# Reading a nanobody interface with probable cold shock protein A

The starting design was a nanobody (VHH) modelled against probable cold shock protein A. All structures and outcomes were computed rather than measured, with binding changes reflecting a prediction of each variant's interface.

Target sequence: MAQGTVKWFNAEKGFGFIAPEDGSADVFVHYSEIQGNGFRTLEENQRVEFEVGEGAKGPQAQQVHAL

Starting nanobody: QVQLVESGGGLVQAGDSLRLACAASGITNIRVIMGWFRQAPGKEREYIARISNSTGSTYYADSVKGRYTISRDNAKNTAYLQMNSLKPEDTANYYCAALVLPDRGSGRRRPVYWGQGTQVTVSS

Co-folded model of the target and the binder:
Amino acid sequence: MAQGTVKWFNAEKGFGFIAPEDGSADVFVHYSEIQGNGFRTLEENQRVEFEVGEGAKGPQAQQVHAL
Amino acid sequence: QVQLVESGGGLVQAGDSLRLACAASGITNIRVIMGWFRQAPGKEREYIARISNSTGSTYYADSVKGRYTISRDNAKNTAYLQMNSLKPEDTANYYCAALVLPDRGSGRRRPVYWGQGTQVTVSS
Repeated sequence: MAQGTVKWFNAEKGFGFIAPEDGSADVFVHYSEIQGNGFRTLEENQRVEFEVGEGAKGPQAQQVHAL
Repeated sequence: QVQLVESGGGLVQAGDSLRLACAASGITNIRVIMGWFRQAPGKEREYIARISNSTGSTYYADSVKGRYTISRDNAKNTAYLQMNSLKPEDTANYYCAALVLPDRGSGRRRPVYWGQGTQVTVSS
């Protein structure tokens, strides 16, 4: 599991980007990967835990948990 | 202050339809996403549908896609959930929720307001 900070997330469109704490490239996040029993959204500057996986359009965050 | 009141729940038979309503107050001129959640006994709350008040964009969980339709009436600040082809598995307490969207880039949190829930029971 990697950690990072939400760079931005568009709640209406359901996607955004995470800046990993290790300084690697920003990682795409789709709302379907956000875990929990809420609206499946993230807030700007929210700390998150996630896995990096391969999506249809390249690398994306998976199993995203807000910290 | 945002307040949400659900209505329209009840006892129906499998195959029936129900229409839930969520009347919201305190959302005039506020960007919100109105959503529906459900929680069956012993299960985690499930996010099932939502609609944006400003863009009209929608989302449906796979468990209800094709059977449920979310809509809204901006003049009444009300979101509706039309539930068709109901199954016993749809038995749950249904909650309306509102996610407030502050100005983009503000860094402000997105508060969530919840209704009290309305029970839907589908018998076989």

Numbering ran sequentially along each chain, without an antibody scheme.

The nanobody sat mainly on target loops. Its I33, F37, Y47, A97, L99 and V112 surrounded the aromatic ring of target F39. Target E12 received a salt bridge from binder R31 and hydrogen bonds from R50, S52, S54 and S57 of the binder's CDR2 loop. Binder Y59 rested against target Y31, while R109 and R110 of the CDR3 loop reached target E43.

## 1. N53->L + R110->N

N53->L + R110->N left predicted affinity about unchanged, so the starting design remained the incumbent, the best so far. Binder position 53 had no stable contact in either form. Asparagine at 110 lost the arginine's hydrogen bonds to the backbone of target F9 and L42, but kept its packing and main-chain bond to target E43. The long side chain therefore seemed dispensable.

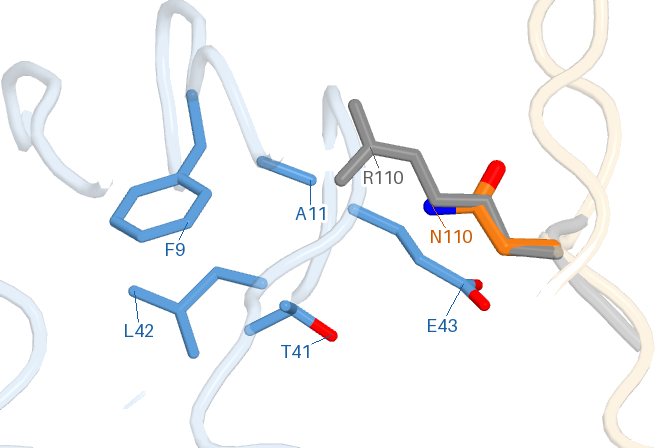
R110->N near target F9, L42 and E43, with the old side chain gray, the new one orange and target residues blue. Throughout, dashed lines are the polar contacts of just the one model drawn; the description keeps to bonds found in a majority of the models.

## 2. T55->V + Y59->D

T55->V + Y59->D was predicted to be tolerated, without displacing the incumbent. Binder D59 added a hydrogen bond to target Y31 and a salt bridge with target R40, while position 55 still only grazed target E12. Binder R109 lost its salt bridge with target E43, perhaps offsetting the additions.

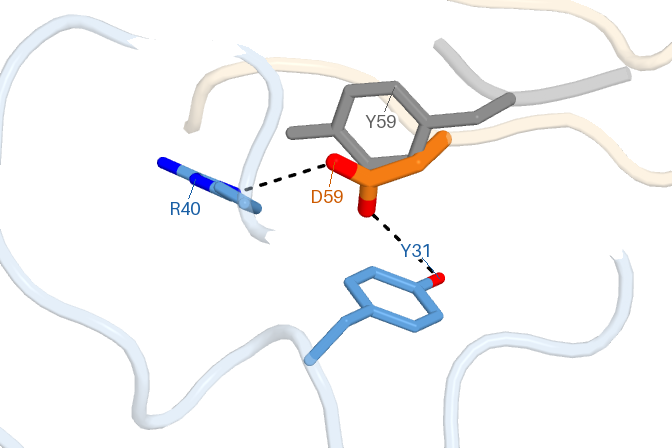
Y59->D beside target Y31 and R40.

## 3. S52->N

S52->N was expected to reduce affinity and was dropped. The serine had packed against target E12 and hydrogen-bonded to it. The variant could not be placed reliably, but a longer amide plausibly fitted poorly where a small hydroxyl had sat.

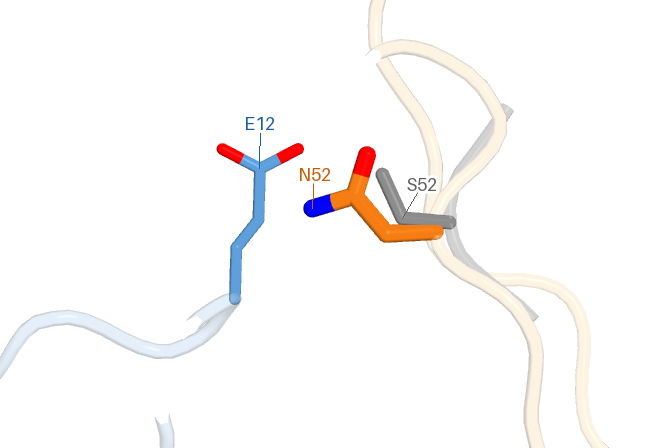
S52->N laid onto the earlier design's pose, beside target E12.

## 4. Y59->R + R110->N

Y59->R + R110->N gave a predicted gain and became the incumbent. Binder R59 stayed against target Y31 and reached the backbone of target E12 with a hydrogen bond, while binder T55 gained a bond to that same residue. Binder N110 still held target E43. Since R110->N had belonged to a neutral pair in design 1, the new arginine was the likelier contributor, though it was not tested alone.

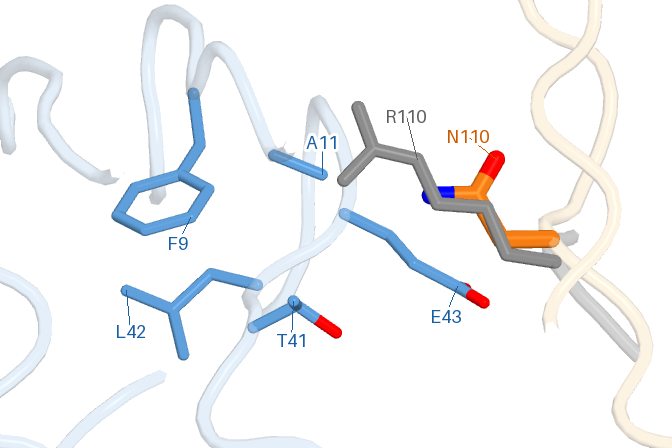
R110->N with target F9, L42 and E43.

## 5. A98->Y + V112->Y

A98->Y + V112->Y made a poorer predicted binder and was set aside. Binder V112 had lain against target F39, which binder A98 only brushed. No dependable pose emerged, so crowding by the two tyrosines was only a possible explanation.

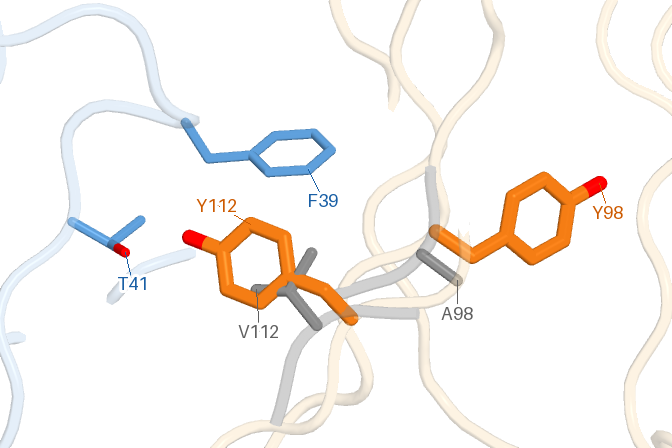
A98->Y + V112->Y near target F39 and T41.

## 6. T55->W + L99->F

T55->W + L99->F brought a large predicted loss, and the incumbent stood. Binder T55 had hydrogen-bonded to target E12, and binder L99 had fitted against target F39 and T41. Either larger ring might have disrupted that fit, but the variant's placement was too uncertain to tell.

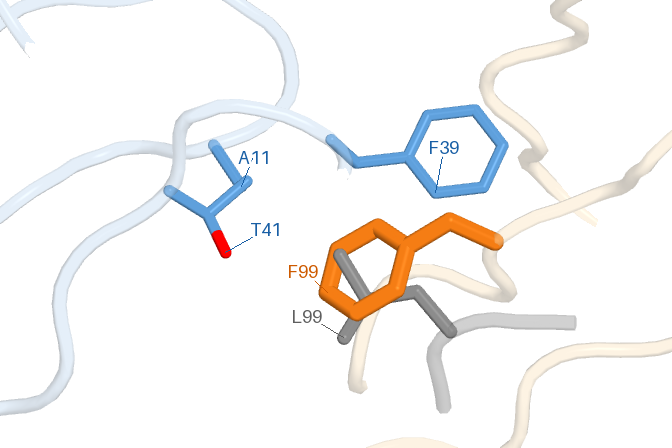
L99->F among target A11, F39 and T41.

## 7. R50->S + T55->I

R50->S + T55->I was expected to enhance affinity, and both replacements were carried forward. Serine gave up the arginine's bonds to the backbone of target A11 and E12 but still touched target F39. Isoleucine traded a hydrogen bond for packing against target E12 and K13.

Meanwhile, binder S57 and R59 gained bonds to the backbone of target E12 and R40, respectively. A smaller residue at 50 may have let its neighbours settle, although the two replacements' effects could not be separated.

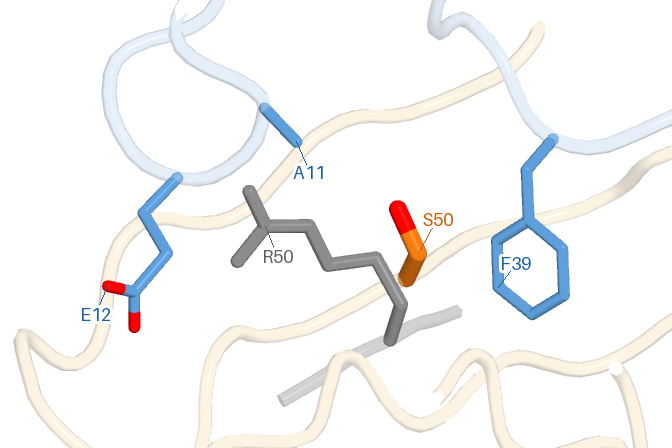
R50->S beside target A11, E12 and F39.

## 8. S54->R

S54->R produced a better predicted binder, which became the incumbent. The serine's hydrogen bond to target E12 gave way to packing and a salt bridge. This replacement stood alone, so the gain belonged to it, probably because a long, positive side chain complemented the glutamate.

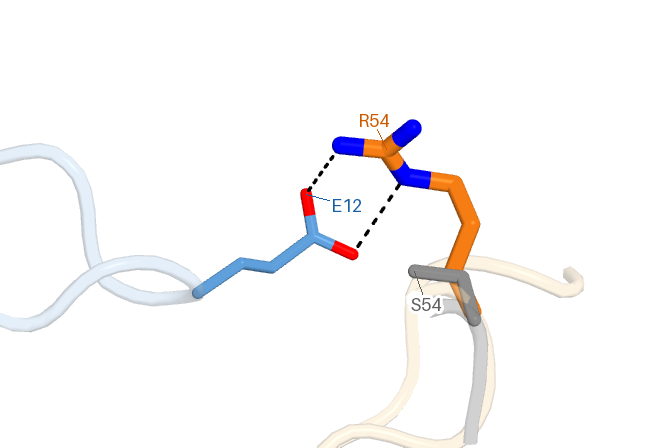
S54->R next to target E12.

## 9. I55->Y + L101->F

I55->Y + L101->F was predicted to be damaging and was not kept. The tyrosine lay against target E12 and K13, and the phenylalanine retained the leucine's contacts with target A11 and E12. However, binder R59 lost its bond to target R40, and binder L99 left target T41. Accommodating the rings may have disturbed these neighbours.

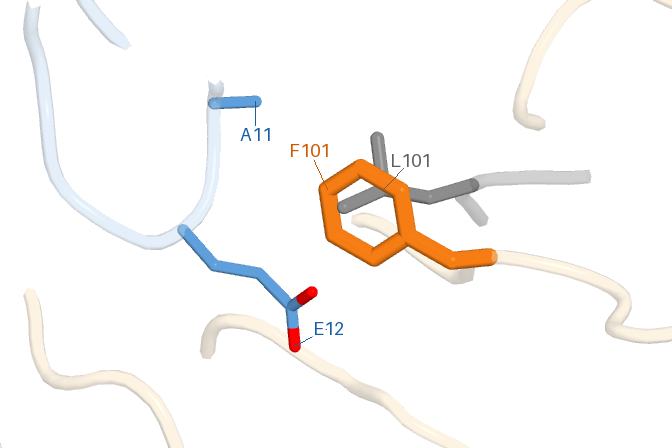
L101->F beside target A11 and E12.

## 10. L101->N + V112->M

L101->N + V112->M was expected to reduce affinity sharply and was discarded. Methionine kept the valine's contact with target F39, but asparagine lost the leucine's hold on target A11 and E12. This suggested a need for nonpolar packing at binder position 101, without excluding a cost from the methionine.

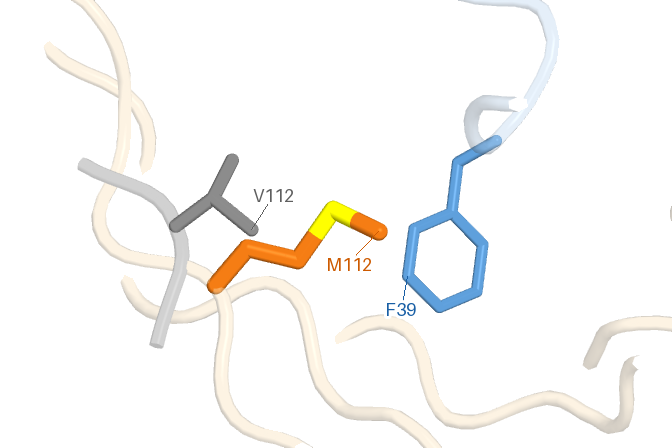
V112->M next to target F39.

## 11. R59->D + P102->A

R59->D + P102->A was predicted to be advantageous and gave the new incumbent. Aspartate exchanged the arginine's bonds to the target backbone for a hydrogen bond to target Y31 and a salt bridge with target R40. Binder Y60 and G105 gained main-chain bonds to target R40 and E44, respectively.

Binder position 102 made no lasting contact either way, though removing proline may have relaxed CDR3. The same aspartate had appeared in the neutral design 2, so its value may have depended on its surroundings.

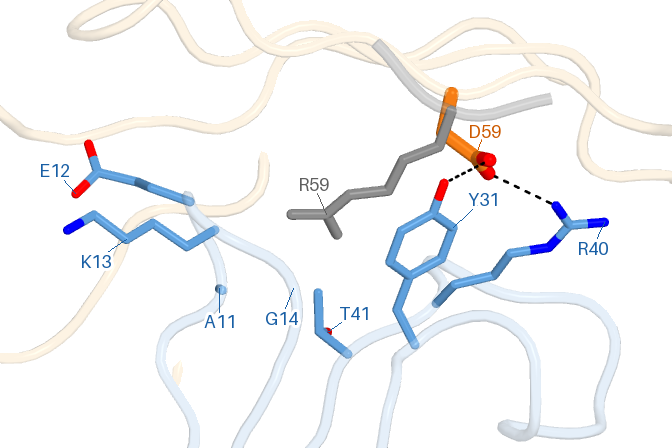
R59->D with target A11, E12, Y31 and R40.

## 12. R104->Y + N110->F

A predicted loss followed R104->Y + N110->F, leaving the incumbent in place. Binder R104 had rested on target W8, a pairing that can benefit from cation–π attraction, whereas tyrosine merely skimmed target E44. Phenylalanine at 110 preserved the contacts with target E43, making position 104 the likelier cause.

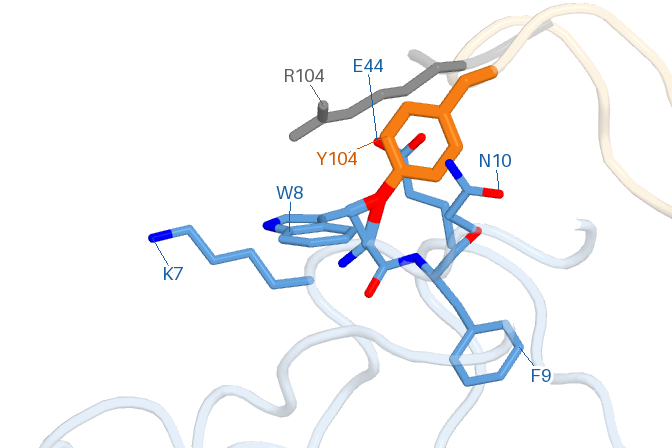
R104->Y near target W8 and E44.

## 13. R54->D + G105->S

R54->D + G105->S made a far poorer predicted binder and was rejected. Aspartate put a negative charge beside target E12, turning a salt bridge into probable repulsion. Serine also lost the glycine's main-chain bond to target E44, so both replacements may have contributed.

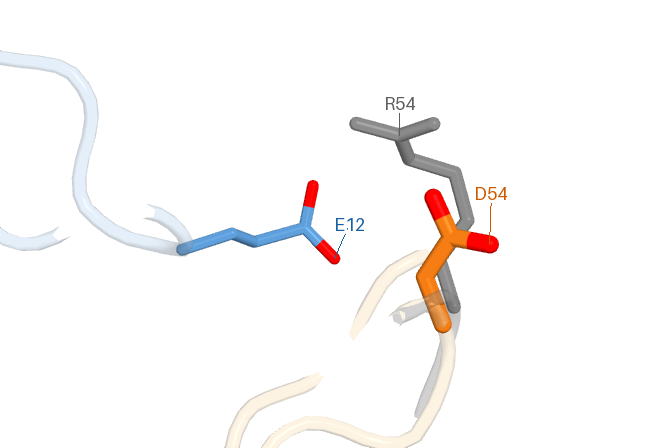
R54->D beside target E12.

## 14. L101->Q + G105->R

L101->Q + G105->R was expected to reduce affinity, and neither was retained. Glutamine scarcely reached target A11 and E12, where leucine had packed, echoing design 10. Arginine lost the bond to target E44, which may have required a backbone shape that glycine adopts more easily.

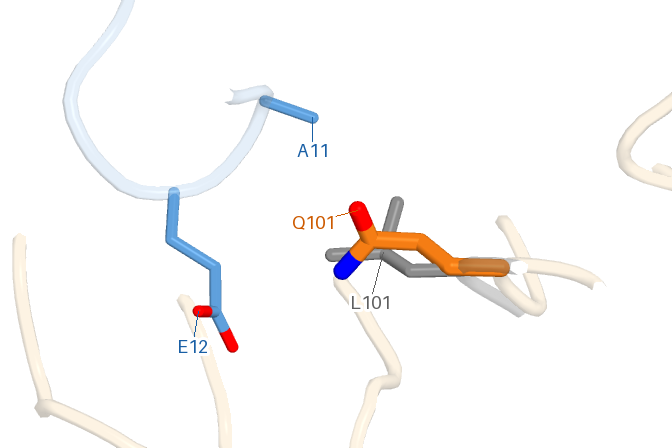
L101->Q near target A11 and E12.

## 15. S50->I + G107->Y

S50->I + G107->Y was predicted to be severely damaging and was dropped. Isoleucine still touched target F39, while tyrosine lost the glycine's faint contact with target E44. Hydrogen bonds from binder E44 to target N37 and from binder Y60 to target R40 also disappeared. The added bulk may have shifted the nanobody's framework against the target.

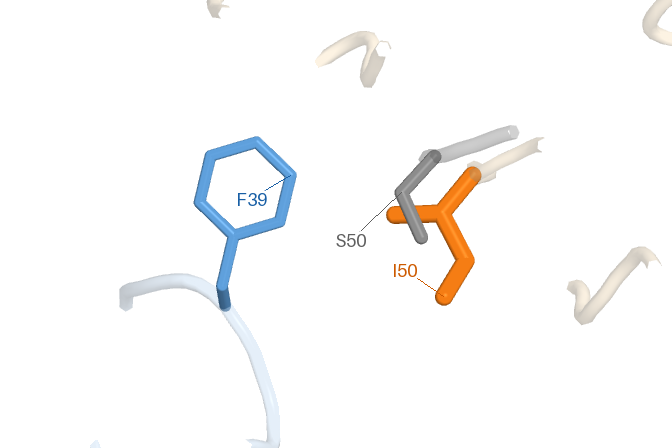
S50->I beside target F39.

## 16. S57->A + A97->I

S57->A + A97->I led to a large predicted loss, so the incumbent stayed. Alanine removed the hydroxyl of a residue that had bonded to the backbone of target E12, and isoleucine enlarged one lying against target F39. Without a trustworthy pose, a lost bond and crowding both remained conjectures.

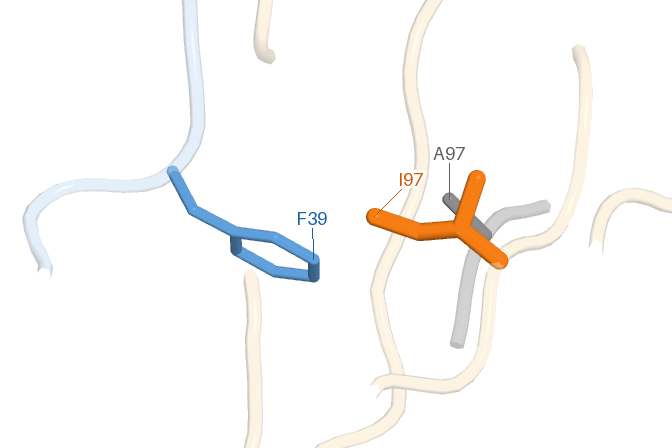
A97->I next to target F39.

## 17. R54->Y + G105->D

R54->Y + G105->D yielded a poorer predicted binder and was not adopted. Tyrosine lost the salt bridge and hardly met target E12, while aspartate lost the main-chain bond to target E44. The decline was milder than in design 13, consistent with a neutral residue at 54 costing less than a negative one, although the partner replacements differed.

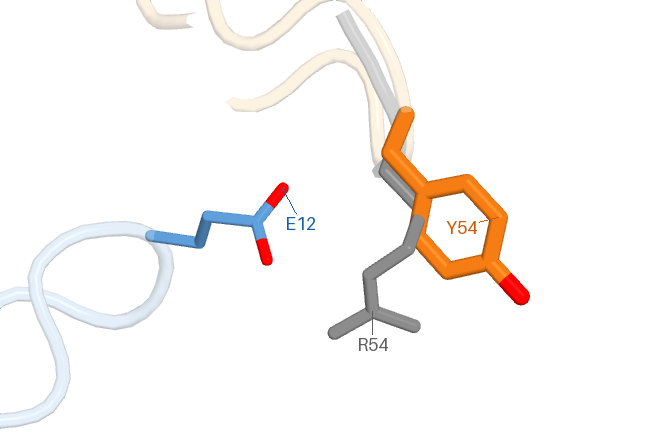
R54->Y beside target E12.

## The final design and what the target wants

Design 11 was the best overall and a far better predicted binder than the start. It carried R50->S + S54->R + T55->I + Y59->D + P102->A + R110->N.

Final nanobody: QVQLVESGGGLVQAGDSLRLACAASGITNIRVIMGWFRQAPGKEREYIASISNRIGSTDYADSVKGRYTISRDNAKNTAYLQMNSLKPEDTANYYCAALVLADRGSGRRNPVYWGQGTQVTVSS

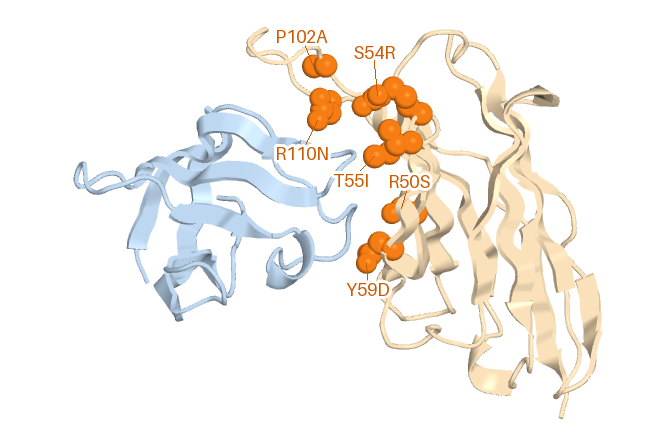
The final complex, with the target pale blue, the binder pale orange and side chains that differ from the start as orange spheres.

The predictions favored a snug, largely nonpolar enclosure for target F39, built from binder I33, F37, L99 and V112 with small residues at 50 and 97. Around target E12 they favored positive charge, most clearly binder R54 alongside the original R31, supported by serines at 52 and 57 and aliphatic side chains at 55 and 101.

At the edges, the preferred design paired binder D59 with target Y31 and R40, binder R104 with target W8, and binder G105 with target E44. Binder R109 and the main chain of N110 held target E43.

The predictions argued against extra bulk around target F39, negative charge beside target E12, aromatic rings at binder position 55, polar residues at 101 and replacing the glycine at 105. Most of these lessons came from paired replacements; only the predicted benefit of S54->R and the predicted cost of S52->N were isolated.